The target was an anti-sigma factor antagonist from Pseudonocardiaceae.

Target sequence: MDRPGVIRPANDRPRASRLSVDTREVDGAVVVEVTGEVDLDTAPRLREAIAVALAETAGGRCVLDLTTVGHLDSAGLTALVDATREAAAQQARLRIVVDANRPVIRPIEITGLNQVLHLYESVDEALDESATS

Starting minibinder sequence: QEIELEEDEYLLMNRDGLYVVVRFEPGPPPLIIYIIIDPNGKEYRFKKVIEFIDKLREFIKKLLYYRKYQ

In silico complex, binder last:
């Protein structure tokens, strides 16, 4: 809750500029391409982009491409788990592409979240799997 | 200065008063211990990833809510 009488100016330095999201459609699938850093400051924007993509697929394939993400902290990990659970609640599977991207693979493997997340080595691999299998 | 970690620990986050680390303990079977220390210094420990991530999610949501209304 904002304190009475205090209006804080927006931070003119865009924290969200450390994250770039580009969404495209490929053969009836939606691919969300993410570049930059996923952390406490940027995770809300990532979650919003994934939510929009899931709604656009309407049960089709939704692919989250993290191959150009340079940093992933624990806030980013919670965002990925939440997004995966949201997709599952819609009877969908969020397909997360990591390839050999160590800034993303390392925190996922170290926490054991590779058993929770649906990881793929490439966008092509993720696109080849049927939407509801 | 970085917080000094045990050689069997991996730092996931140290910001906004939240300290999150994963510790590996050898053994049959090897164990993963998840540790969260909140801004008041209270320590939470988990052996199951789901319990860890659910508690961590609570803290992250609180941090995001607090920043929105600052």
């Amino acid at each position: 809750m904002d304190r009475p009488g205090v209006i804080r100016p927006a931070n003119d330095r865009p924290r969200a500029s450390r994250l770039s999201v580009d969404t495209r459609e490929v053969d009836g699938a939606v691919v969300v391409e993410v570049t930059g850093e996923v952390d406490l400051d940027t995770a809300p924007r990532l979650r919003e982009a994934i939510a929009v993509a899931l709604a656009e697929t309407a049960g089709g394939r939704c692919v989250l491409d993290l191959t150009t993400v340079g940093h992933l902290d624990s806030a980013g990990l919670t965002a990925l788990v939440d997004a995966t659970r949201e997709a599952a609640a819609q009877q969908a599977r969020l397909r997360i592409v990591v390839d050999a991207n160590r800034p993303v693979i390392r925190p996922i493997e170290i926490t054991g979240l590779n058993q929770v997340l649906h990881l793929y080595e490439s966008v092509d691999e993720a696109l080849d799997e049927s939407a509801t299998s | 200065q970085e917080i000094e970690l045990e050689e069997d620990e991996y730092l996931l986050m140290n910001r906004d008063g939240l300290y999150v680390v994963v510790r590996f303990e050898p053994g049959p079977p090897p164990l993963i211990i998840y540790i969260i220390i909140d801004p008041n210094g209270k320590e939470y420990r988990f052996k199951k990833v789901i319990e860890f991530i659910d508690k961590l999610r609570e803290f992250i949501k609180k941090l995001l809510y607090y920043r929105k209304y600052q």

All structures and binding outcomes below are predictions, with no experimental measurements behind them.

## Design 1: E7D+I50L

The prediction was that E7D+I50L strengthened binding relative to the starting sequence. In the binder's helix, Ile50 had only grazed target Arg85 and Val116, whereas Leu50 rested against Val116. Loop position 7 made no lasting target contact as either Glu or Asp. A better hydrophobic fit at position 50 was the likelier cause, although the mutations were not tested separately. Binder Leu56 also lost its contact with target Thr78. This design became the baseline.

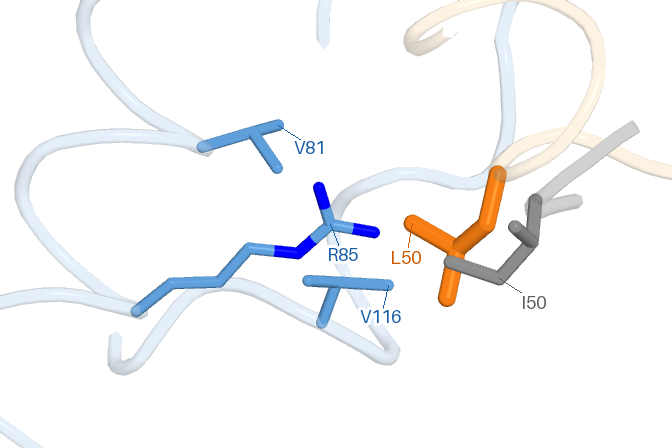
I50L beside target Val81, Arg85 and Val116, with the old side chain in gray, the new one in orange and target residues in blue. The close-ups each come from a single predicted structure, whose polar contacts are dashed; the text follows the consensus of the predictions, so the two can differ.

## Design 2: L63V

Where L63V was made, predicted affinity climbed. Both side chains at this helix position lay against target Leu40, and nearby binder Ile60 gained a contact with target Thr78. The smaller valine may have let the helix settle more snugly. L63V joined E7D and I50L in the baseline.

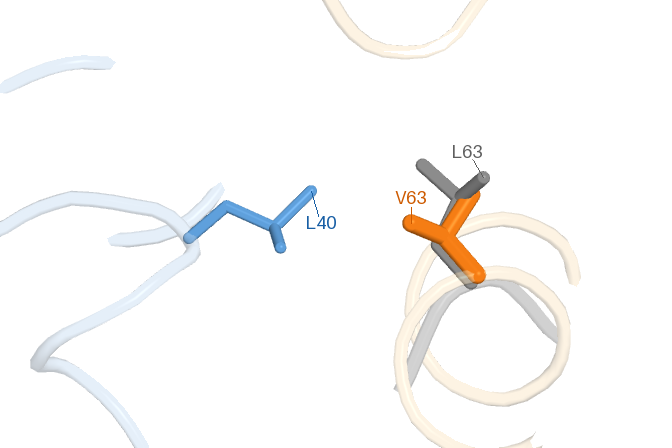
L63V beside target Leu40.

## Design 3: L56D

With L56D, the binder was expected to bind far less strongly. Helix residue Leu56 had sat against target Ser74, and the variant could not be placed reliably on the target. Burying a carboxylate in place of a hydrophobic side chain probably carried a large desolvation cost. The baseline was retained.

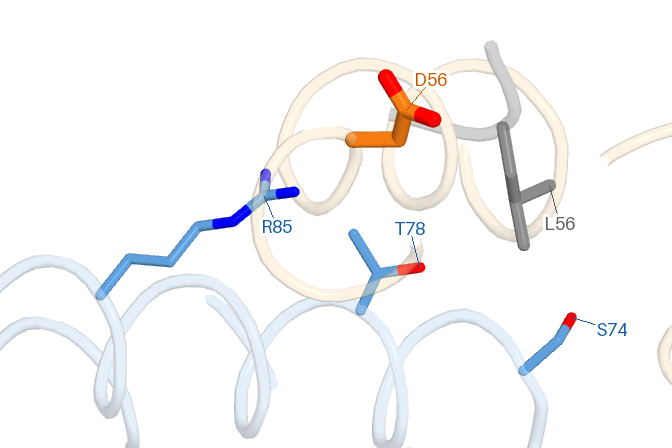
L56D overlaid on the baseline pose, with target Ser74, Thr78 and Arg85.

## Design 4: E43V

When introduced into the baseline, E43V had little effect on predicted binding. Neither Glu nor Val at this position in the binder's fourth strand engaged the target consistently, which probably explained the tolerance. The mutation was not kept.

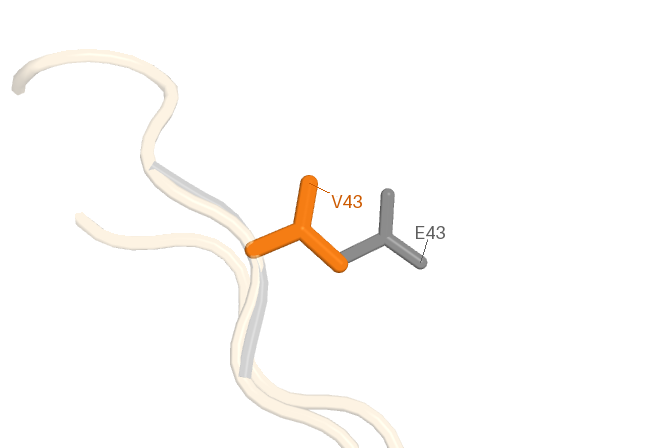
E43V, with no target residue near enough to show.

## Design 5: L56D+I60E

For the L56D+I60E variant, computed affinity declined sharply. In the baseline helix, Leu56 touched target Ser74, and Ile60 touched target Ala75 and Thr78. With acids at both positions, no dependable binding mode emerged, and the pair was discarded. L56D had been very damaging alone, so the effect of I60E could not be judged.

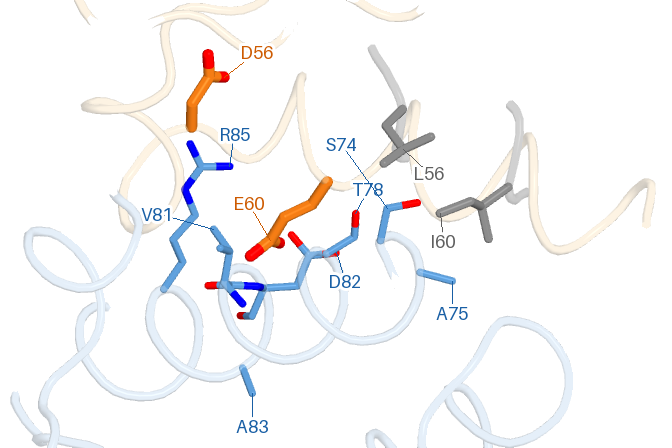
L56D+I60E overlaid on the baseline pose, with target residues including Ser74, Ala75, Thr78 and Asp82.

## Design 6: R15E+I60E

Modelled next, R15E+I60E appeared to impair binding. Binder Arg15, in the first strand, had formed salt bridges with target Asp39 and Asp41 and leaned on Leu40, despite lying near target Arg18. Glu15 lost these contacts and brought a negative charge close to target Asp73.

Binder Glu60 contacted target Leu40 and Ala75 and hydrogen-bonded to Thr78, which gained a contact with binder Leu56 and lost one with binder Arg57. The charge reversal at position 15 was a plausible cause, but this design did not isolate it. Neither mutation was kept.

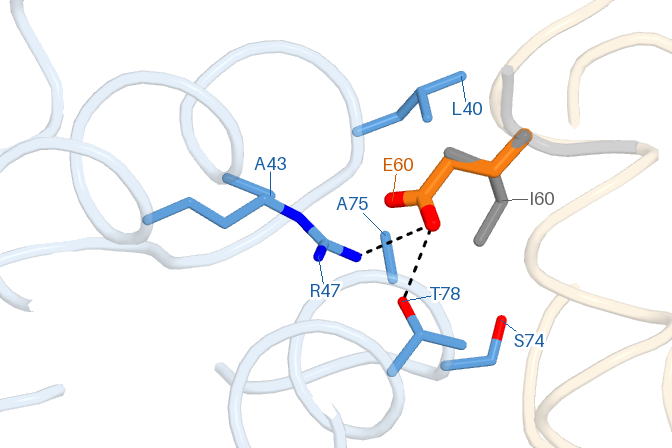
I60E among target residues including Leu40, Ala75 and Thr78.

## Design 7: Y69N

Y69N was predicted to leave binding essentially unchanged. This position near the end of the binder's helix had no persistent target contact before or after, so the aromatic ring seemed dispensable. The baseline stood.

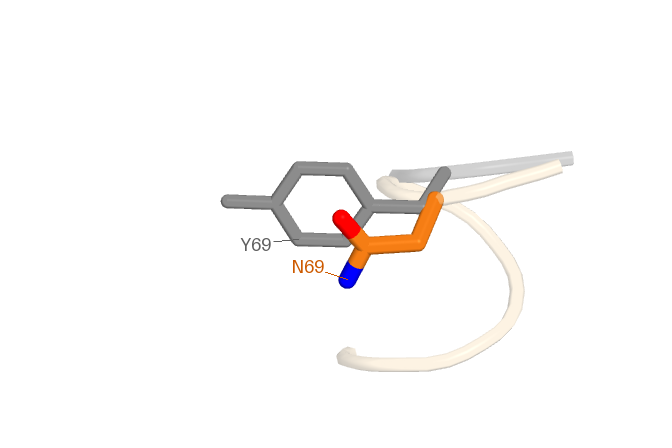
Y69N, with no target residue within drawing range.

## Design 8: R15E

Where R15E was made alone, predicted affinity slipped. Binder Glu15 only brushed target Leu40, and the salt bridges to target Asp39 and Asp41 were gone. This suggested that the acidic target loop favored a positive partner, and that R15E could account for the decline in design 6. It was not adopted.

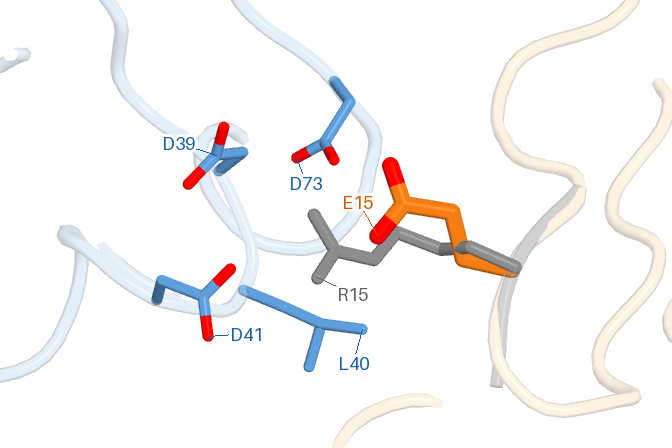
R15E beside target Asp39, Leu40, Asp41 and Asp73.

## Design 9: D8N+L56D

Carrying D8N+L56D, the binder was expected to hold the target much less strongly. Binder Asp8 lay in a loop without stable target contacts, while Leu56 had met target Ser74. The variant's position on the target was uncertain, as with L56D alone, so removing a negative charge from the loop gave no evident rescue. Both mutations were dropped.

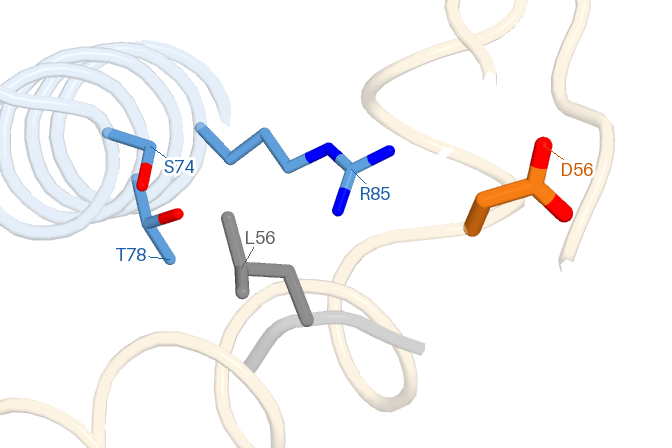
L56D from this design superposed on the baseline pose, with target Ser74, Thr78 and Arg85.

## Design 10: D54E

When introduced into the binder's helix, D54E severely impaired predicted binding. Asp54 had formed a salt bridge with target Arg85, but Glu54 found no regular partner on the target, and binder Ile60 lost touch with target Thr78. Since the charge was conserved, the extra methylene probably put the carboxylate out of register with Arg85. Asp54 was retained.

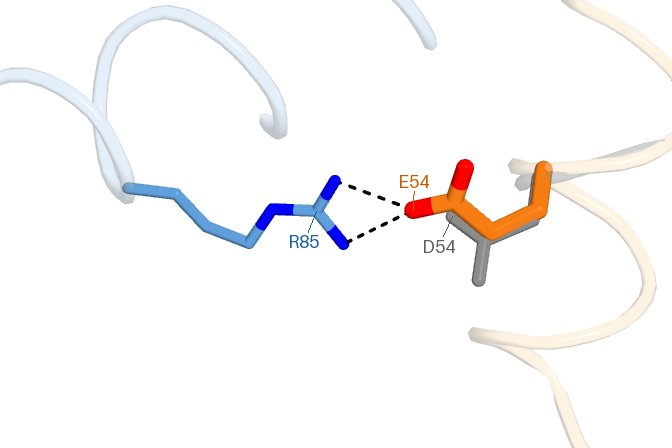
D54E beside target Arg85.

## Design 11: M13W

For the M13W variant, modelled affinity fell steeply. Met13, in the binder's first strand, had covered target Ser74 and Ala75, whereas Trp13 reached only Ser74. Neighboring Leu12 lost its packing against target Ser74 and Leu77, and a new salt bridge from binder Arg15 to target Asp73 did not compensate. The rigid, bulky indole may have displaced a strand that flexible methionine allowed to lie close. The mutation was rejected.

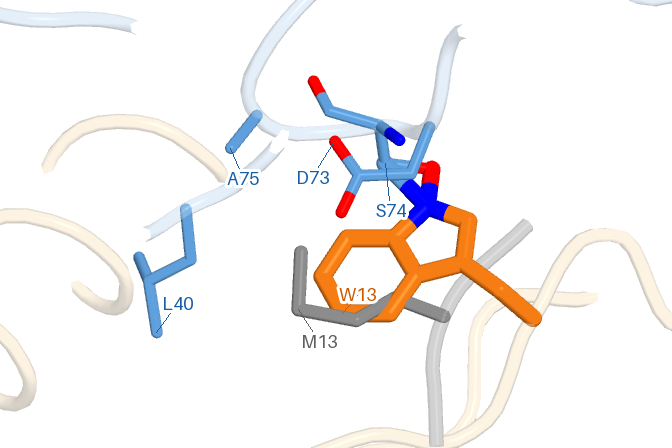
M13W beside target Leu40, Asp73, Ser74 and Ala75.

## Design 12: R57K

In the model, R57K appeared to leave binding about the same. In the binder's helix, Lys57 preserved the salt bridge to target Asp82, but no longer touched target Thr78 or approached the like-charged Arg85. Binder Ile53 and Leu56 gained contacts with target Leu113 and Thr78, respectively. Either basic residue thus seemed adequate, and the baseline kept Arg57.

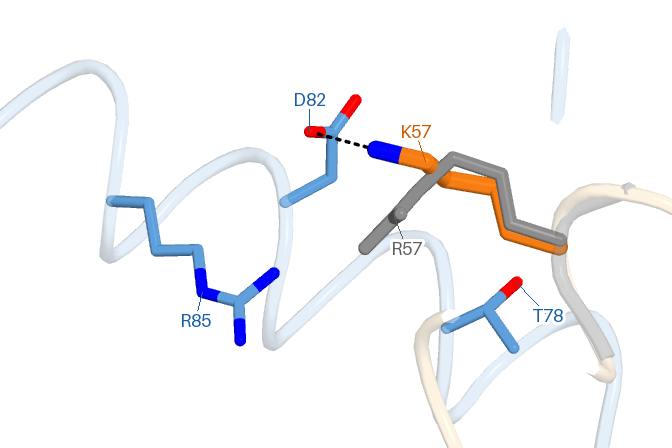
R57K beside target Thr78, Asp82 and Arg85.

## Design 13: L64V

The prediction for L64V was weaker binding. Helix residue Leu64 had nestled against target Leu40, which the shorter valine scarcely reached, and binder Ile60 lost its contact with target Thr78. Unlike position 63, position 64 apparently needed the length of leucine, which was retained.

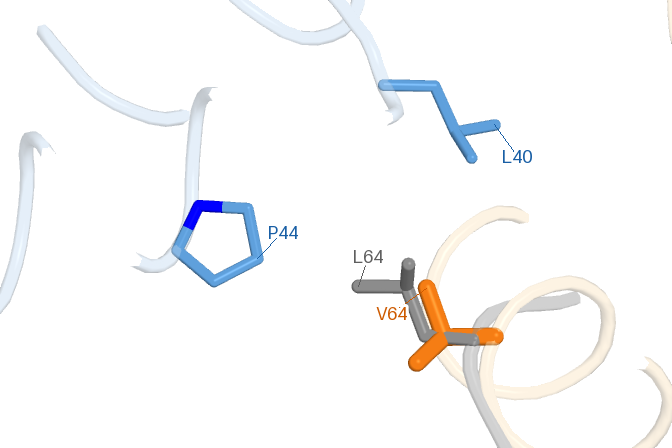
L64V beside target Leu40 and Pro44.

## Design 14: I53Y+L56E

With I53Y+L56E, the binder was expected to bind far more weakly. In its helix, Ile53 had fitted against target Thr78 and Val81, and Leu56 against Ser74. No trustworthy complex was obtained for the variant. Crowding by tyrosine, burial of glutamate or both could have been responsible, and neither mutation was carried forward.

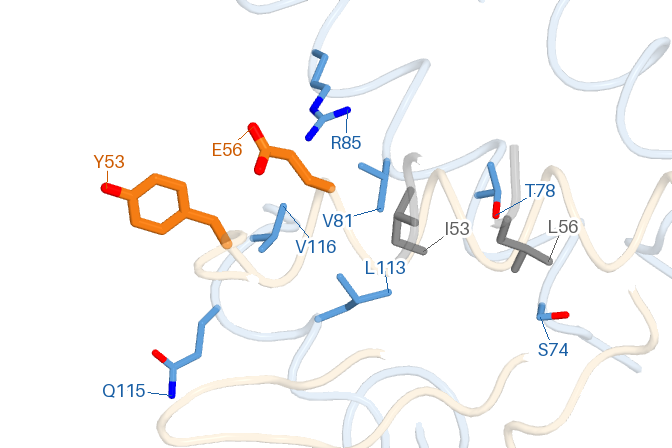
I53Y+L56E overlaid on the baseline pose, with target residues including Ser74, Thr78, Val81 and Leu113.

## Design 15: Y34L+L56N

When introduced together, Y34L+L56N greatly impaired computed binding. Tyr34, in the binder's third strand, had lain against target Thr111 and hydrogen-bonded to its backbone, a bond that a leucine side chain cannot make. Asn56 put a polar group where binder Leu56 had met target Ser74. The variant had no well-defined placement, and the two effects could not be separated. The baseline was unchanged.

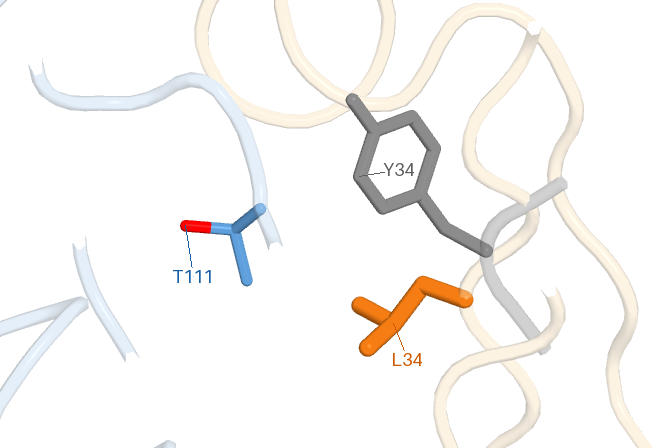
Y34L overlaid on the baseline pose, with target Thr111.

## Design 16: R15G

For the R15G variant, predicted affinity declined sharply. Glycine removed the binder's salt bridges from this position to target Asp39 and Asp41, along with its Leu40 contact. On the same strand, Tyr10 lost target Arg106 and Ile110, and Leu12 lost its packing against Ser74, although binder Val20 gained a Ser74 contact. Loss of the charged anchor, perhaps with added backbone flexibility, seemed to loosen the strand. The mutation was discarded.

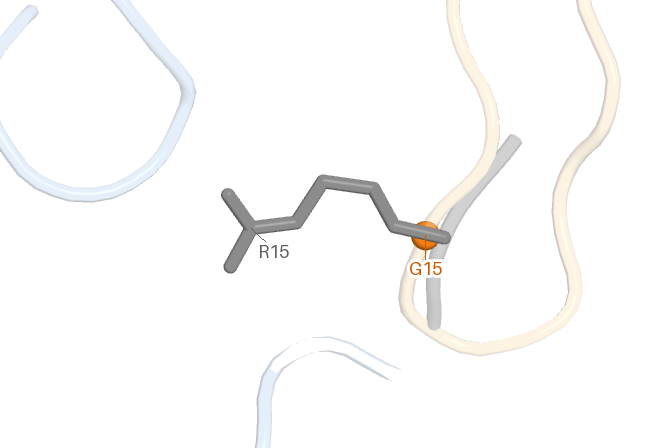
R15G with the baseline binder overlaid on the new pose and no target residue near enough to show.

## Design 17: R15Y

When modelled, R15Y appeared to weaken binding greatly. Binder Tyr15 still touched target Leu40 and hydrogen-bonded to Asp41, but formed no salt bridges. Binder Tyr10 again lost target Arg106 and Ile110, and Leu12 lost target Leu77. Every replacement at position 15 pointed to a need for positive charge, although the contacts did not explain why glutamate cost less than the neutral residues. Arginine was retained.

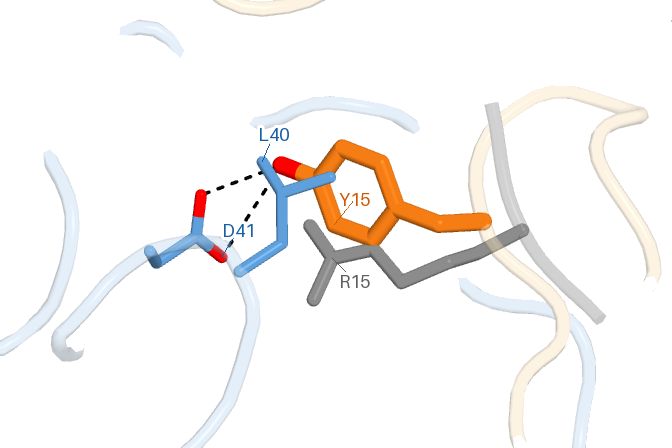
R15Y with the baseline binder overlaid on the new pose, beside target Leu40 and Asp41.

## Final design and target preferences

The best design overall was design 2, carrying E7D+I50L+L63V. It had a confidently modelled interface and was predicted to bind better than the starting minibinder.

Final sequence: QEIELEDDEYLLMNRDGLYVVVRFEPGPPPLIIYIIIDPNGKEYRFKKVLEFIDKLREFIKKVLYYRKYQ

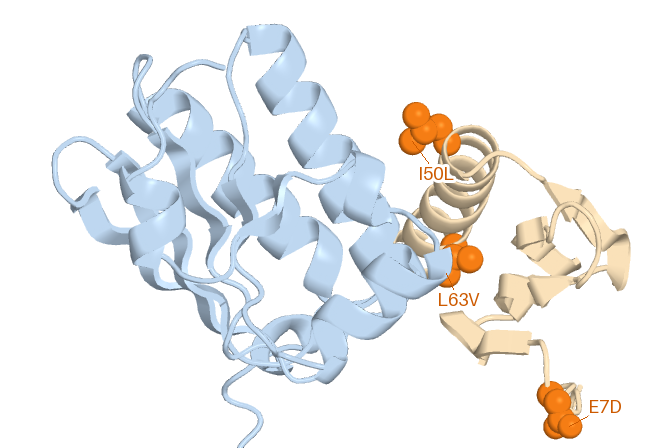
The final complex, with the target in pale blue, the binder in pale orange and the side chains changed by E7D+I50L+L63V as orange spheres.

On the binder's strands, the predictions favored Arg15 facing target Asp39 and Asp41, and flexible Met13 over target Ser74 and Ala75. Binder Leu12 formed a backbone hydrogen bond with target Ser74, binder Tyr10, Val22 and Phe24 gathered around target Ile110, and binder Tyr34 engaged target Thr111, though none of these was varied alone.

On the binder's helix, they favored the short acid Asp54 opposite target Arg85, and Arg or Lys at 57 opposite target Asp82. Aliphatic residues lined the interface: Leu50 at target Val116, Ile53, Leu56 and Ile60 along the target helix from Ser74 to Val81, and Val63 and Leu64 at target Leu40. The changes at binder positions 43 and 69, outside the interface, mattered little. In the binder, the predictions argued against replacing Arg15, placing an acid or possibly any polar residue at 56, putting tryptophan at 13, lengthening Asp54 or shortening Leu64.